The target is an RNase III domain-containing protein from Aureobasidium pullulans.

Target sequence: MLAPQHQAKVERIEAILHYKTRKPEKAYIWEALQVAGSGHNMIGGRNVPVGNKRLALPGDAVMPVPMIEHWYNQGGALVDWDRVRQHHLSDGNLARVAIATGLTAEINCNPRQIVQPSVRMAANLLEALIGAVWLDSDGDMEAIKTVMFALGFGDVVDPADPEPQNQA

Starting minibinder sequence: MSEEEKEIERLKEIAKILLKAFEEKGFKNKKTREQFIKAIKNPKYLRVLVKAMAEDLGLPPGGEEEYKKLGLSEEQWKIVDELLKED

Backbone model:
Amino acid sequence: MLAPQHQAKVERIEAILHYKTRKPEKAYIWEALQVAGSGHNMIGGRNVPVGNKRLALPGDAVMPVPMIEHWYNQGGALVDWDRVRQHHLSDGNLARVAIATGLTAEINCNPRQIVQPSVRMAANLLEALIGAVWLDSDGDMEAIKTVMFALGFGDVVDPADPEPQNQA
Amino acid sequence: MSEEEKEIERLKEIAKILLKAFEEKGFKNKKTREQFIKAIKNPKYLRVLVKAMAEDLGLPPGGEEEYKKLGLSEEQWKIVDELLKED
Repeated sequence: MLAPQHQAKVERIEAILHYKTRKPEKAYIWEALQVAGSGHNMIGGRNVPVGNKRLALPGDAVMPVPMIEHWYNQGGALVDWDRVRQHHLSDGNLARVAIATGLTAEINCNPRQIVQPSVRMAANLLEALIGAVWLDSDGDMEAIKTVMFALGFGDVVDPADPEPQNQA
Repeated sequence: MSEEEKEIERLKEIAKILLKAFEEKGFKNKKTREQFIKAIKNPKYLRVLVKAMAEDLGLPPGGEEEYKKLGLSEEQWKIVDELLKED
């Protein structure tokens, strides 16, 4: 169960992502906000000693899927996919998006540190949040599309259903 | 103005130049521009933003020729180079 100030952080993230936690505890999104050393090693009954790094793995695997689908539906050449992937899924671009959308403001750091996030930390945050949505939604790719639209990937992702939700 | 305030203004100007380079590569839209405007208002993340944009553009550490092609002044590209050499 999250303390009120931590629940508020999760709710601000949900608003940015246009995603509402479906499981009762908001545990996956709260885990995604943890950097290694944050002091929150047990979340949702899971041991998470490396912070959000494990969640970044499913996020990294999932994020390209709606982009590949869009590229395929547009009849893209193989070289075009490589260019799109490198530009949009680079650590630099993911970090830029995380900073620009305000996601990095909600990172839970060691309270004794005033730490500017690194490029890698900001990129991992975004990937971990996608991973959190994936696991919280039990693999709902339409939720992933909605989140990616909210984050500004609408040029490279098809709408989540026949009608965009208000993100385009 | 203080040295911190001067650094913030230099970083904002660098970020604007890097945004132009990003947009010239054809990766621009209204949401990206809105995100940029919000991001440069928060000086806490400005160094990381500049570094992230430079990395996204593929600028190599020590790449003075690449920096100069973007139109960065000597003072500006030295800052970018320093950021790209940090971990």

None of these binders was made or tested, so every structure and every effect on binding is a computed prediction.

## D56L

The binder's Asp56, in helix 3, hydrogen-bonds to the target's Ser90 and rests against Gly92. Is it correct to say that the D56L mutant outperforms the starting design?

No, it is predicted to underperform, and the starting design stays. The mutant cannot be placed on the target with confidence. Leucine's side chain cannot accept a hydrogen bond, so losing the link to the target's Ser90 is a likely cause.

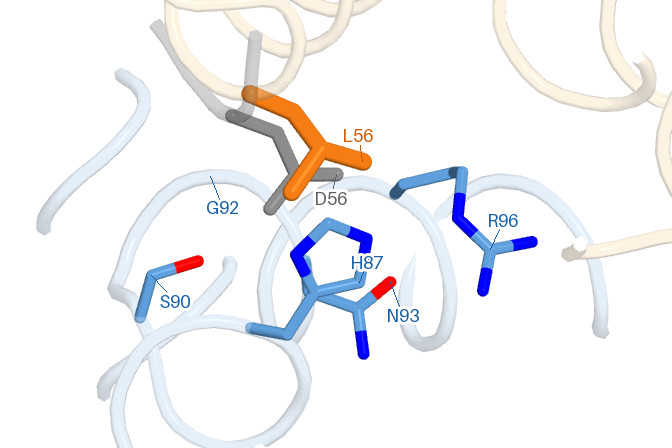
D56L near the target's Ser90 and Gly92, with the old side chain in gray, the new one in orange and target residues in blue. Throughout, dashed lines are the polar contacts of just the one model drawn; the text follows the consensus of the predictions, so the two can differ.

## F36T

Phe36, in the binder's helix 2, makes no consistent contact with the target. Is F36T a gain-of-affinity edit?

Yes, predicted affinity improves, and F36T is carried forward. Thr36 hydrogen-bonds to the target's Arg96, and the binder's Asp56 gains a hydrogen bond to the target's His87. A small side chain with a hydroxyl probably suits the polar end of that arginine better than a phenyl ring does.

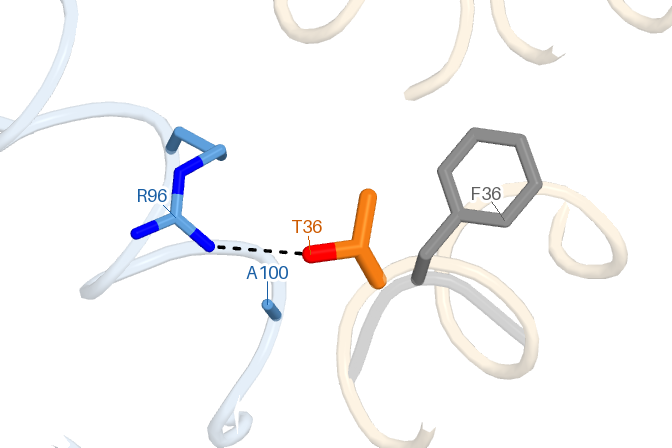
F36T with the target's Arg96 and Ala100.

## F27A and Y45D

In the binder's loops, Phe27 lies against the target's Arg83 and His87, while Tyr45 covers the target's Ile99, Thr104 and Pro117 and hydrogen-bonds to the Thr104 backbone. Do F27A and Y45D together make the binder less effective?

Yes, it is predicted to bind far less effectively than the best design so far, and neither edit is kept. No reliable bound arrangement emerges. Removing both aromatic rings probably costs much of the packing surface, though this mutant cannot show how the loss divides between them.

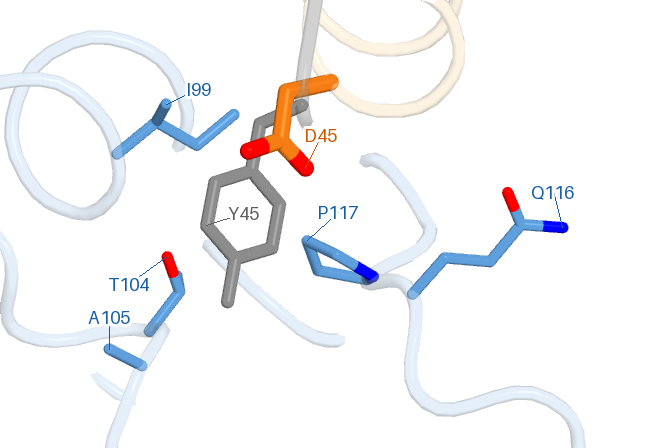
Y45D with the target's Ile99, Thr104 and Pro117.

## F27V

How is the thermodynamic favourability of binding affected by F27V alone, which replaces the binder's loop ring lying against the target's Arg83 and His87?

It is computed to go down sharply, so Phe27 stays. Where the mutant would sit is uncertain. Valine is still hydrophobic, which suggests that this site also needs the reach or flat face of a ring, a shape well suited to lying along arginine and histidine side chains.

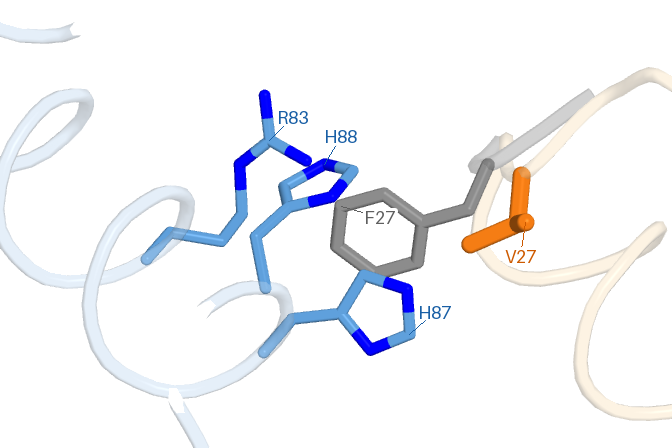
F27V laid onto the earlier design's pose, with the target's Arg83, His87 and His88.

## A39Y

Ala39, in the binder's helix 2, touches the target's Ala100. Is it correct to say that the A39Y mutant binds better than the best design so far?

No, it is predicted to fall far short and is dropped. It finds no dependable position on the target. Where alanine meets alanine, two helices can approach closely, and there is probably no room for a tyrosine ring.

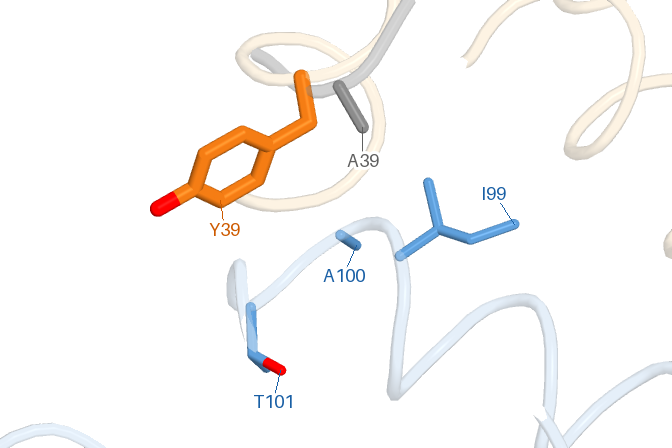
A39Y with the target's Ile99, Ala100 and Thr101.

## A39W

Does A39W, which puts tryptophan at the same binder position opposite the target's Ala100, bring a gain in affinity?

No, it greatly reduces predicted affinity, and Ala39 remains. The complex is again poorly defined. Tryptophan can bury a large surface when a pocket awaits it, but here its bulk would more likely hold the helices apart.

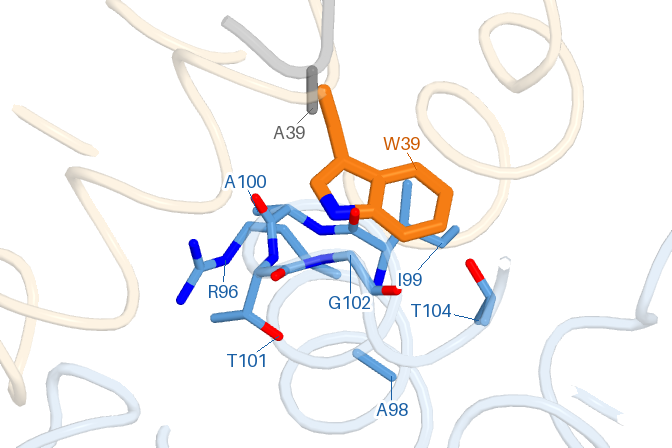
A39W laid onto the earlier design's pose, with the target's Arg96, Ile99, Ala100 and Thr104.

## E55L

Glu55, in the binder's helix 3, leans on the target's Val119. Does E55L render the binder less effective?

No, it is predicted to bind more effectively, and E55L joins F36T in the best design so far. Leu55 touches the same valine. With the partner unchanged, the gain plausibly comes from a better chemical match: leucine can cover a nonpolar side chain without the cost of drawing a charge away from water.

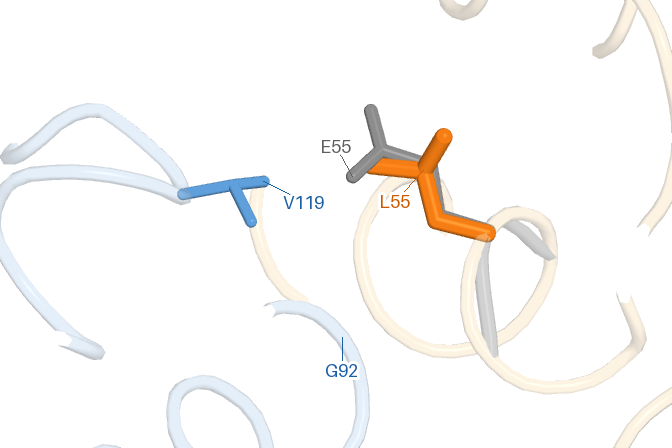
E55L with the target's Gly92 and Val119.

## A52E

Ala52, also in the binder's helix 3, nestles against the target's Gly92 and Val119. What does A52E do to the favourability of binding?

Predicted favourability drops steeply, and the edit is discarded. The modelled complex is too uncertain to supply new contacts. Glycine lets a neighbouring helix come very near, so glutamate is probably both too long and too polar for this spot.

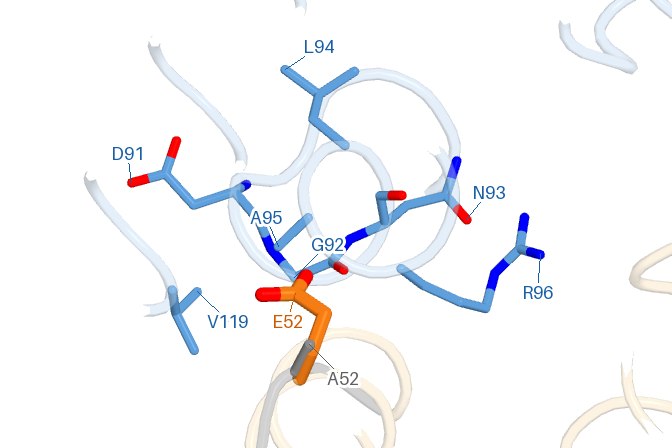
A52E laid onto the earlier design's pose, with the target's Asp91, Gly92, Ala95 and Val119.

## Q35D

The binder's Gln35, in helix 2, lies against the target's Ala100. Is it fair to say that the Q35D mutant outperforms the best design so far?

No, its predicted binding is much weaker, so Gln35 stays. Asp35 has no lasting contact with the target. Hydrogen bonds disappear between the binder's Asn29 and the target's Asp155, and between the binder's Lys44 backbone and the target's Gln116, although the binder's Val48 picks up the target's Pro117 and Ser118. The shorter, charged side chain may fail to cover the alanine and let the whole binder shift.

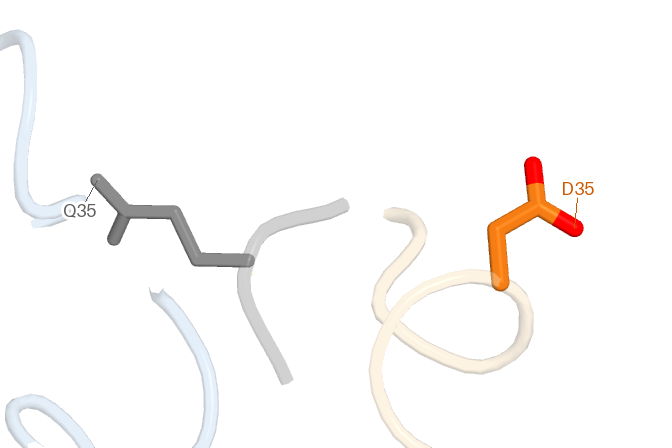
Q35D with the old binder laid onto the new pose, and no target residue near enough to be drawn.

## N29D

Asn29, in a binder loop, sits against the target's Asp155 and hydrogen-bonds to it. Is N29D a gain-of-affinity edit?

No, it reduces computed affinity and is not kept. Asp29 puts a negative charge close to that of the target's Asp155. Trading a hydrogen-bond donor for a repelling group of similar shape probably explains the loss, which a new hydrogen bond from the binder's Tyr45 to the target's Thr104 backbone does not offset.

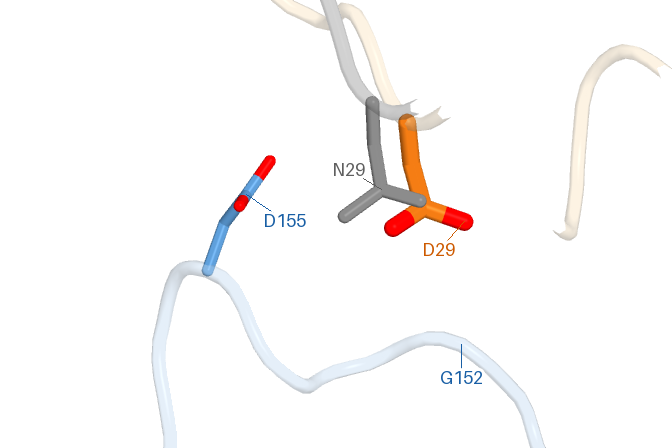
N29D with the target's Gly152 and Asp155.

## F22S and F27L

The binder's Phe22, in helix 1, and Phe27, in the following loop, both touch the target's His87. Do F22S and F27L together leave the binder less effective?

Yes, weaker binding is predicted, and both edits are set aside. Neither new side chain keeps a stable hold on the target, and the binder's Asp56 loses its hydrogen bond to the target's His87. Uncovering that histidine is a plausible cause, but the effects of the two edits cannot be separated.

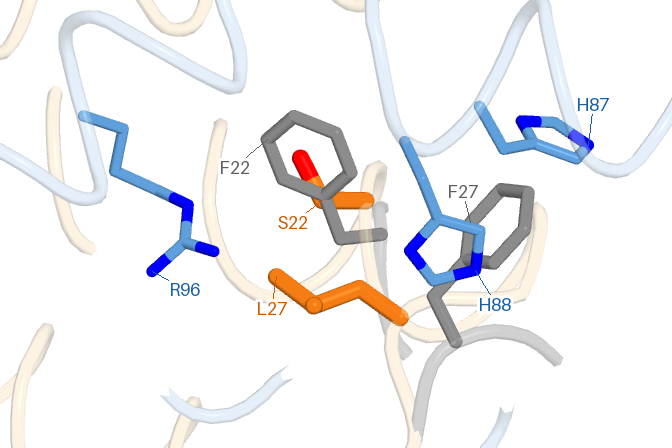
F22S and F27L with the target's His87, His88 and Arg96.

## T32K and A39V

In the binder's helix 2, Thr32 hydrogen-bonds to the backbone of the target's Gly152, and Ala39 meets the target's Ala100. How do T32K and A39V together affect the thermodynamic favourability of binding?

It is predicted to go down a long way, and the pair is dropped. No trustworthy placement results. Lysine lacks threonine's short-range hydroxyl and valine adds bulk at a close contact, so either or both could be responsible.

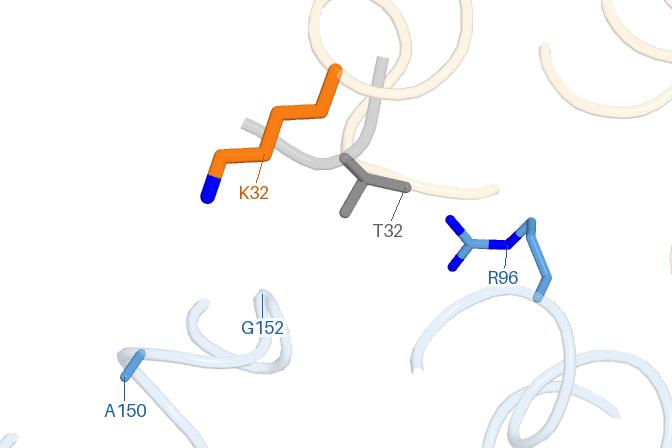
T32K laid onto the earlier design's pose, with the target's Arg96, Ala150 and Gly152.

## A39V

A39V alone enlarges the binder's alanine facing the target's Ala100. Is it correct to say that this mutant outperforms the best design so far?

No, it is predicted to underperform by a wide margin, and Ala39 is retained. Its position on the target is unresolved. Valine, tyrosine and tryptophan all fare badly here, suggesting room for little more than a methyl group. Since A39V causes a large loss by itself, the effect of T32K remains unknown.

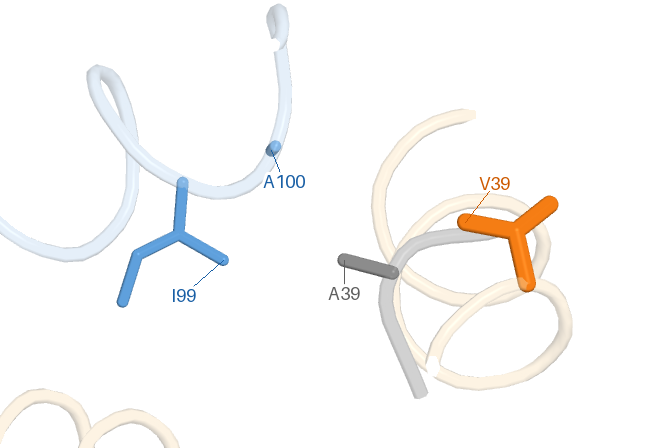
A39V laid onto the earlier design's pose, with the target's Ile99 and Ala100.

## Y45D and D56N

The binder's loop residue Tyr45 covers the target's Ile99, Thr104 and Pro117. Asp56, in the binder's helix 3, hydrogen-bonds to the target's His87 and Ser90 and touches Gly92 and Asn93. Do Y45D and D56N together raise affinity?

No, expected affinity falls greatly, and neither is carried forward. The bound structure is too doubtful to interpret. Aspartate would put a charge on a largely nonpolar patch, while asparagine removes one that may strengthen the hydrogen bonds. Both mutants containing Y45D do very poorly, but neither isolates it.

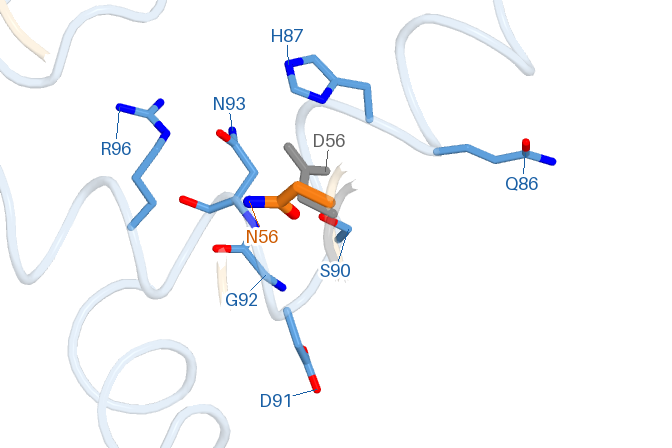
D56N laid onto the earlier design's pose, with the target's His87, Ser90, Gly92 and Asn93.

## L49P

Leu49, in the binder's helix 3, presses against the target's Arg96 and Ile99. Does L49P render the binder less effective?

Yes, far less effective in the prediction, so Leu49 stays. No clear binding mode appears. Proline has neither leucine's reach nor the backbone amide hydrogen that a helix relies on, so it may both remove packing and distort a helix that carries much of the interface.

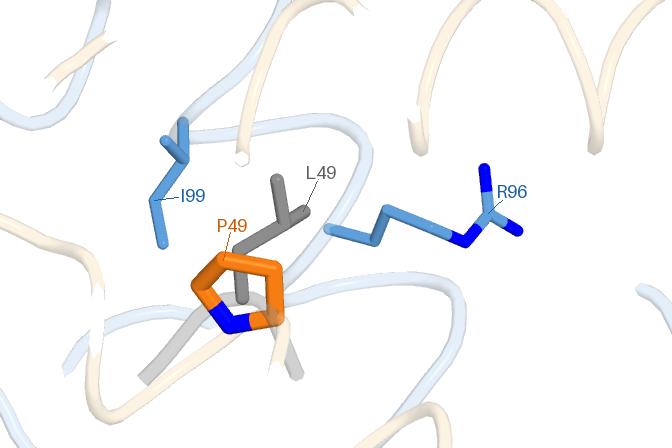
L49P with the target's Arg96 and Ile99.

## R10E and F22I

In the binder's helix 1, Arg10 has no regular contact with the target, while Phe22 rests on the target's His87. How is the favourability of binding affected by R10E and F22I together?

It is predicted to go up greatly, and both edits enter the best design so far. Glu10 also has no regular partner, Ile22 only grazes the target's His87, and the binder's Val48 gains contact with the target's Pro117. These contacts do not explain so large a gain, and neither edit can be credited alone.

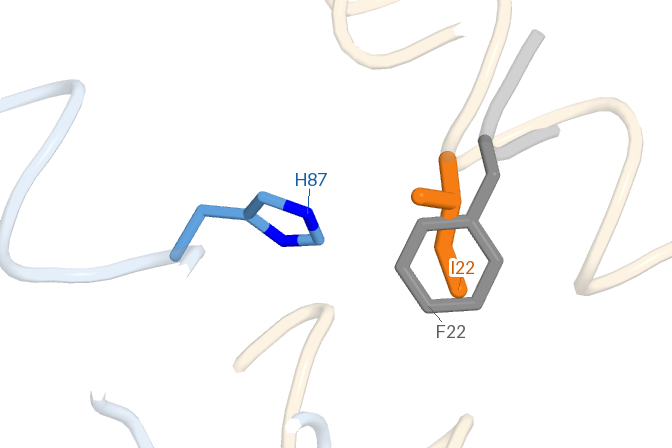
F22I with the target's His87.

## I22S and M53Y

The binder's Ile22, in helix 1, just brushes the target's His87, and its Met53, in helix 3, lies along the target's Arg96. Is it correct to say that a mutant with I22S and M53Y outperforms the best design so far?

No, its predicted binding is far poorer, and both edits are dropped. It takes up no convincing position on the target. Serine may weaken the binder's own hydrophobic packing, or a rigid tyrosine may fit less well than flexible methionine, but the pairing leaves the cause open.

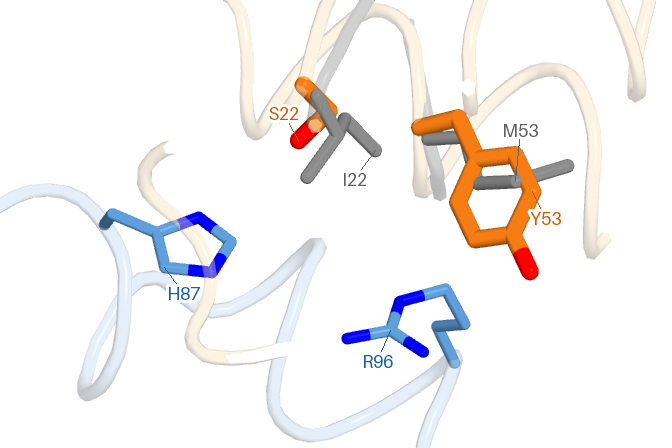
I22S and M53Y laid onto the earlier design's pose, with the target's His87 and Arg96.

## F27T

The binder's loop residue Phe27 now lies against the target's Arg83, His87 and His88. Is F27T a gain-of-affinity edit?

No, it sharply reduces predicted affinity, and Phe27 is kept. Thr27 touches the target's Asp155 instead. Hydrogen bonds are lost between the binder's Lys25 backbone and the target's Arg83, and between the binder's Asp56 and the target's His87. As with valine, a short side chain probably cannot fill the ring's place, and the loop may settle differently.

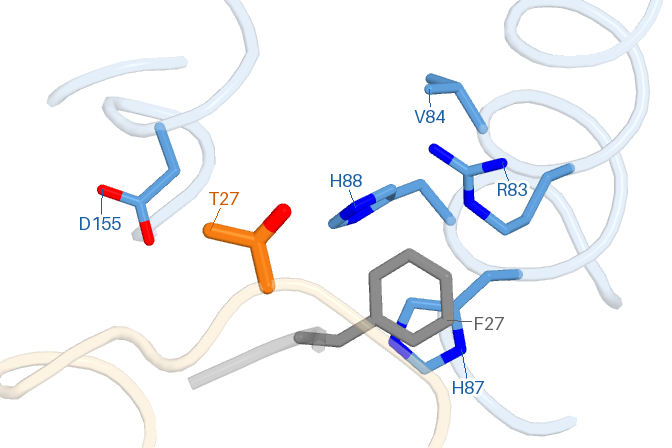
F27T with the target's Arg83, His87, His88 and Asp155.

## What does this target want from a binder?

The best design overall carries R10E, F22I, F36T and E55L. It is predicted to bind far better than the starting design, through a confidently modelled interface.

Final sequence: MSEEEKEIEELKEIAKILLKAIEEKGFKNKKTREQTIKAIKNPKYLRVLVKAMALDLGLPPGGEEEYKKLGLSEEQWKIVDELLKED

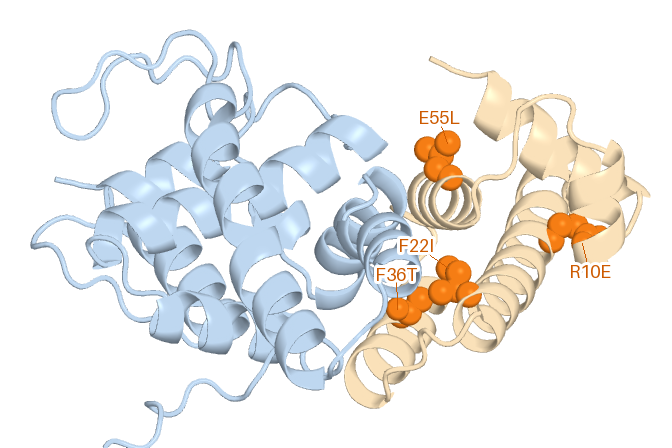
The whole final complex, with the target in pale blue, the binder in pale orange and the side chains that differ from the start as orange spheres.

The predictions favor an aromatic ring at binder position 27, against the target's Arg83, His87 and His88. They also favor nonpolar cover for the target's Ile99, Pro117 and Val119, supplied by the binder's Tyr45, Val48, Leu49 and Leu55. Alanine is preferred at binder positions 39 and 52, opposite the target's Ala100 and Gly92 respectively, and glutamine does much better than aspartate at position 35.

Among polar contacts, they favor a neutral hydrogen-bond donor at binder position 29 for the target's Asp155, threonine at 36 for the target's Arg96, and aspartate at 56 for the target's His87 and Ser90. The binder's Glu10 and Ile22 are favored as a pair, for reasons that remain unclear.

The binder edits that the predictions warn against are shrinking Phe27, enlarging Ala39, placing a negative charge at 29, 35 or 52 (and probably 45), making position 56 nonpolar, and putting proline into helix 3 at position 49.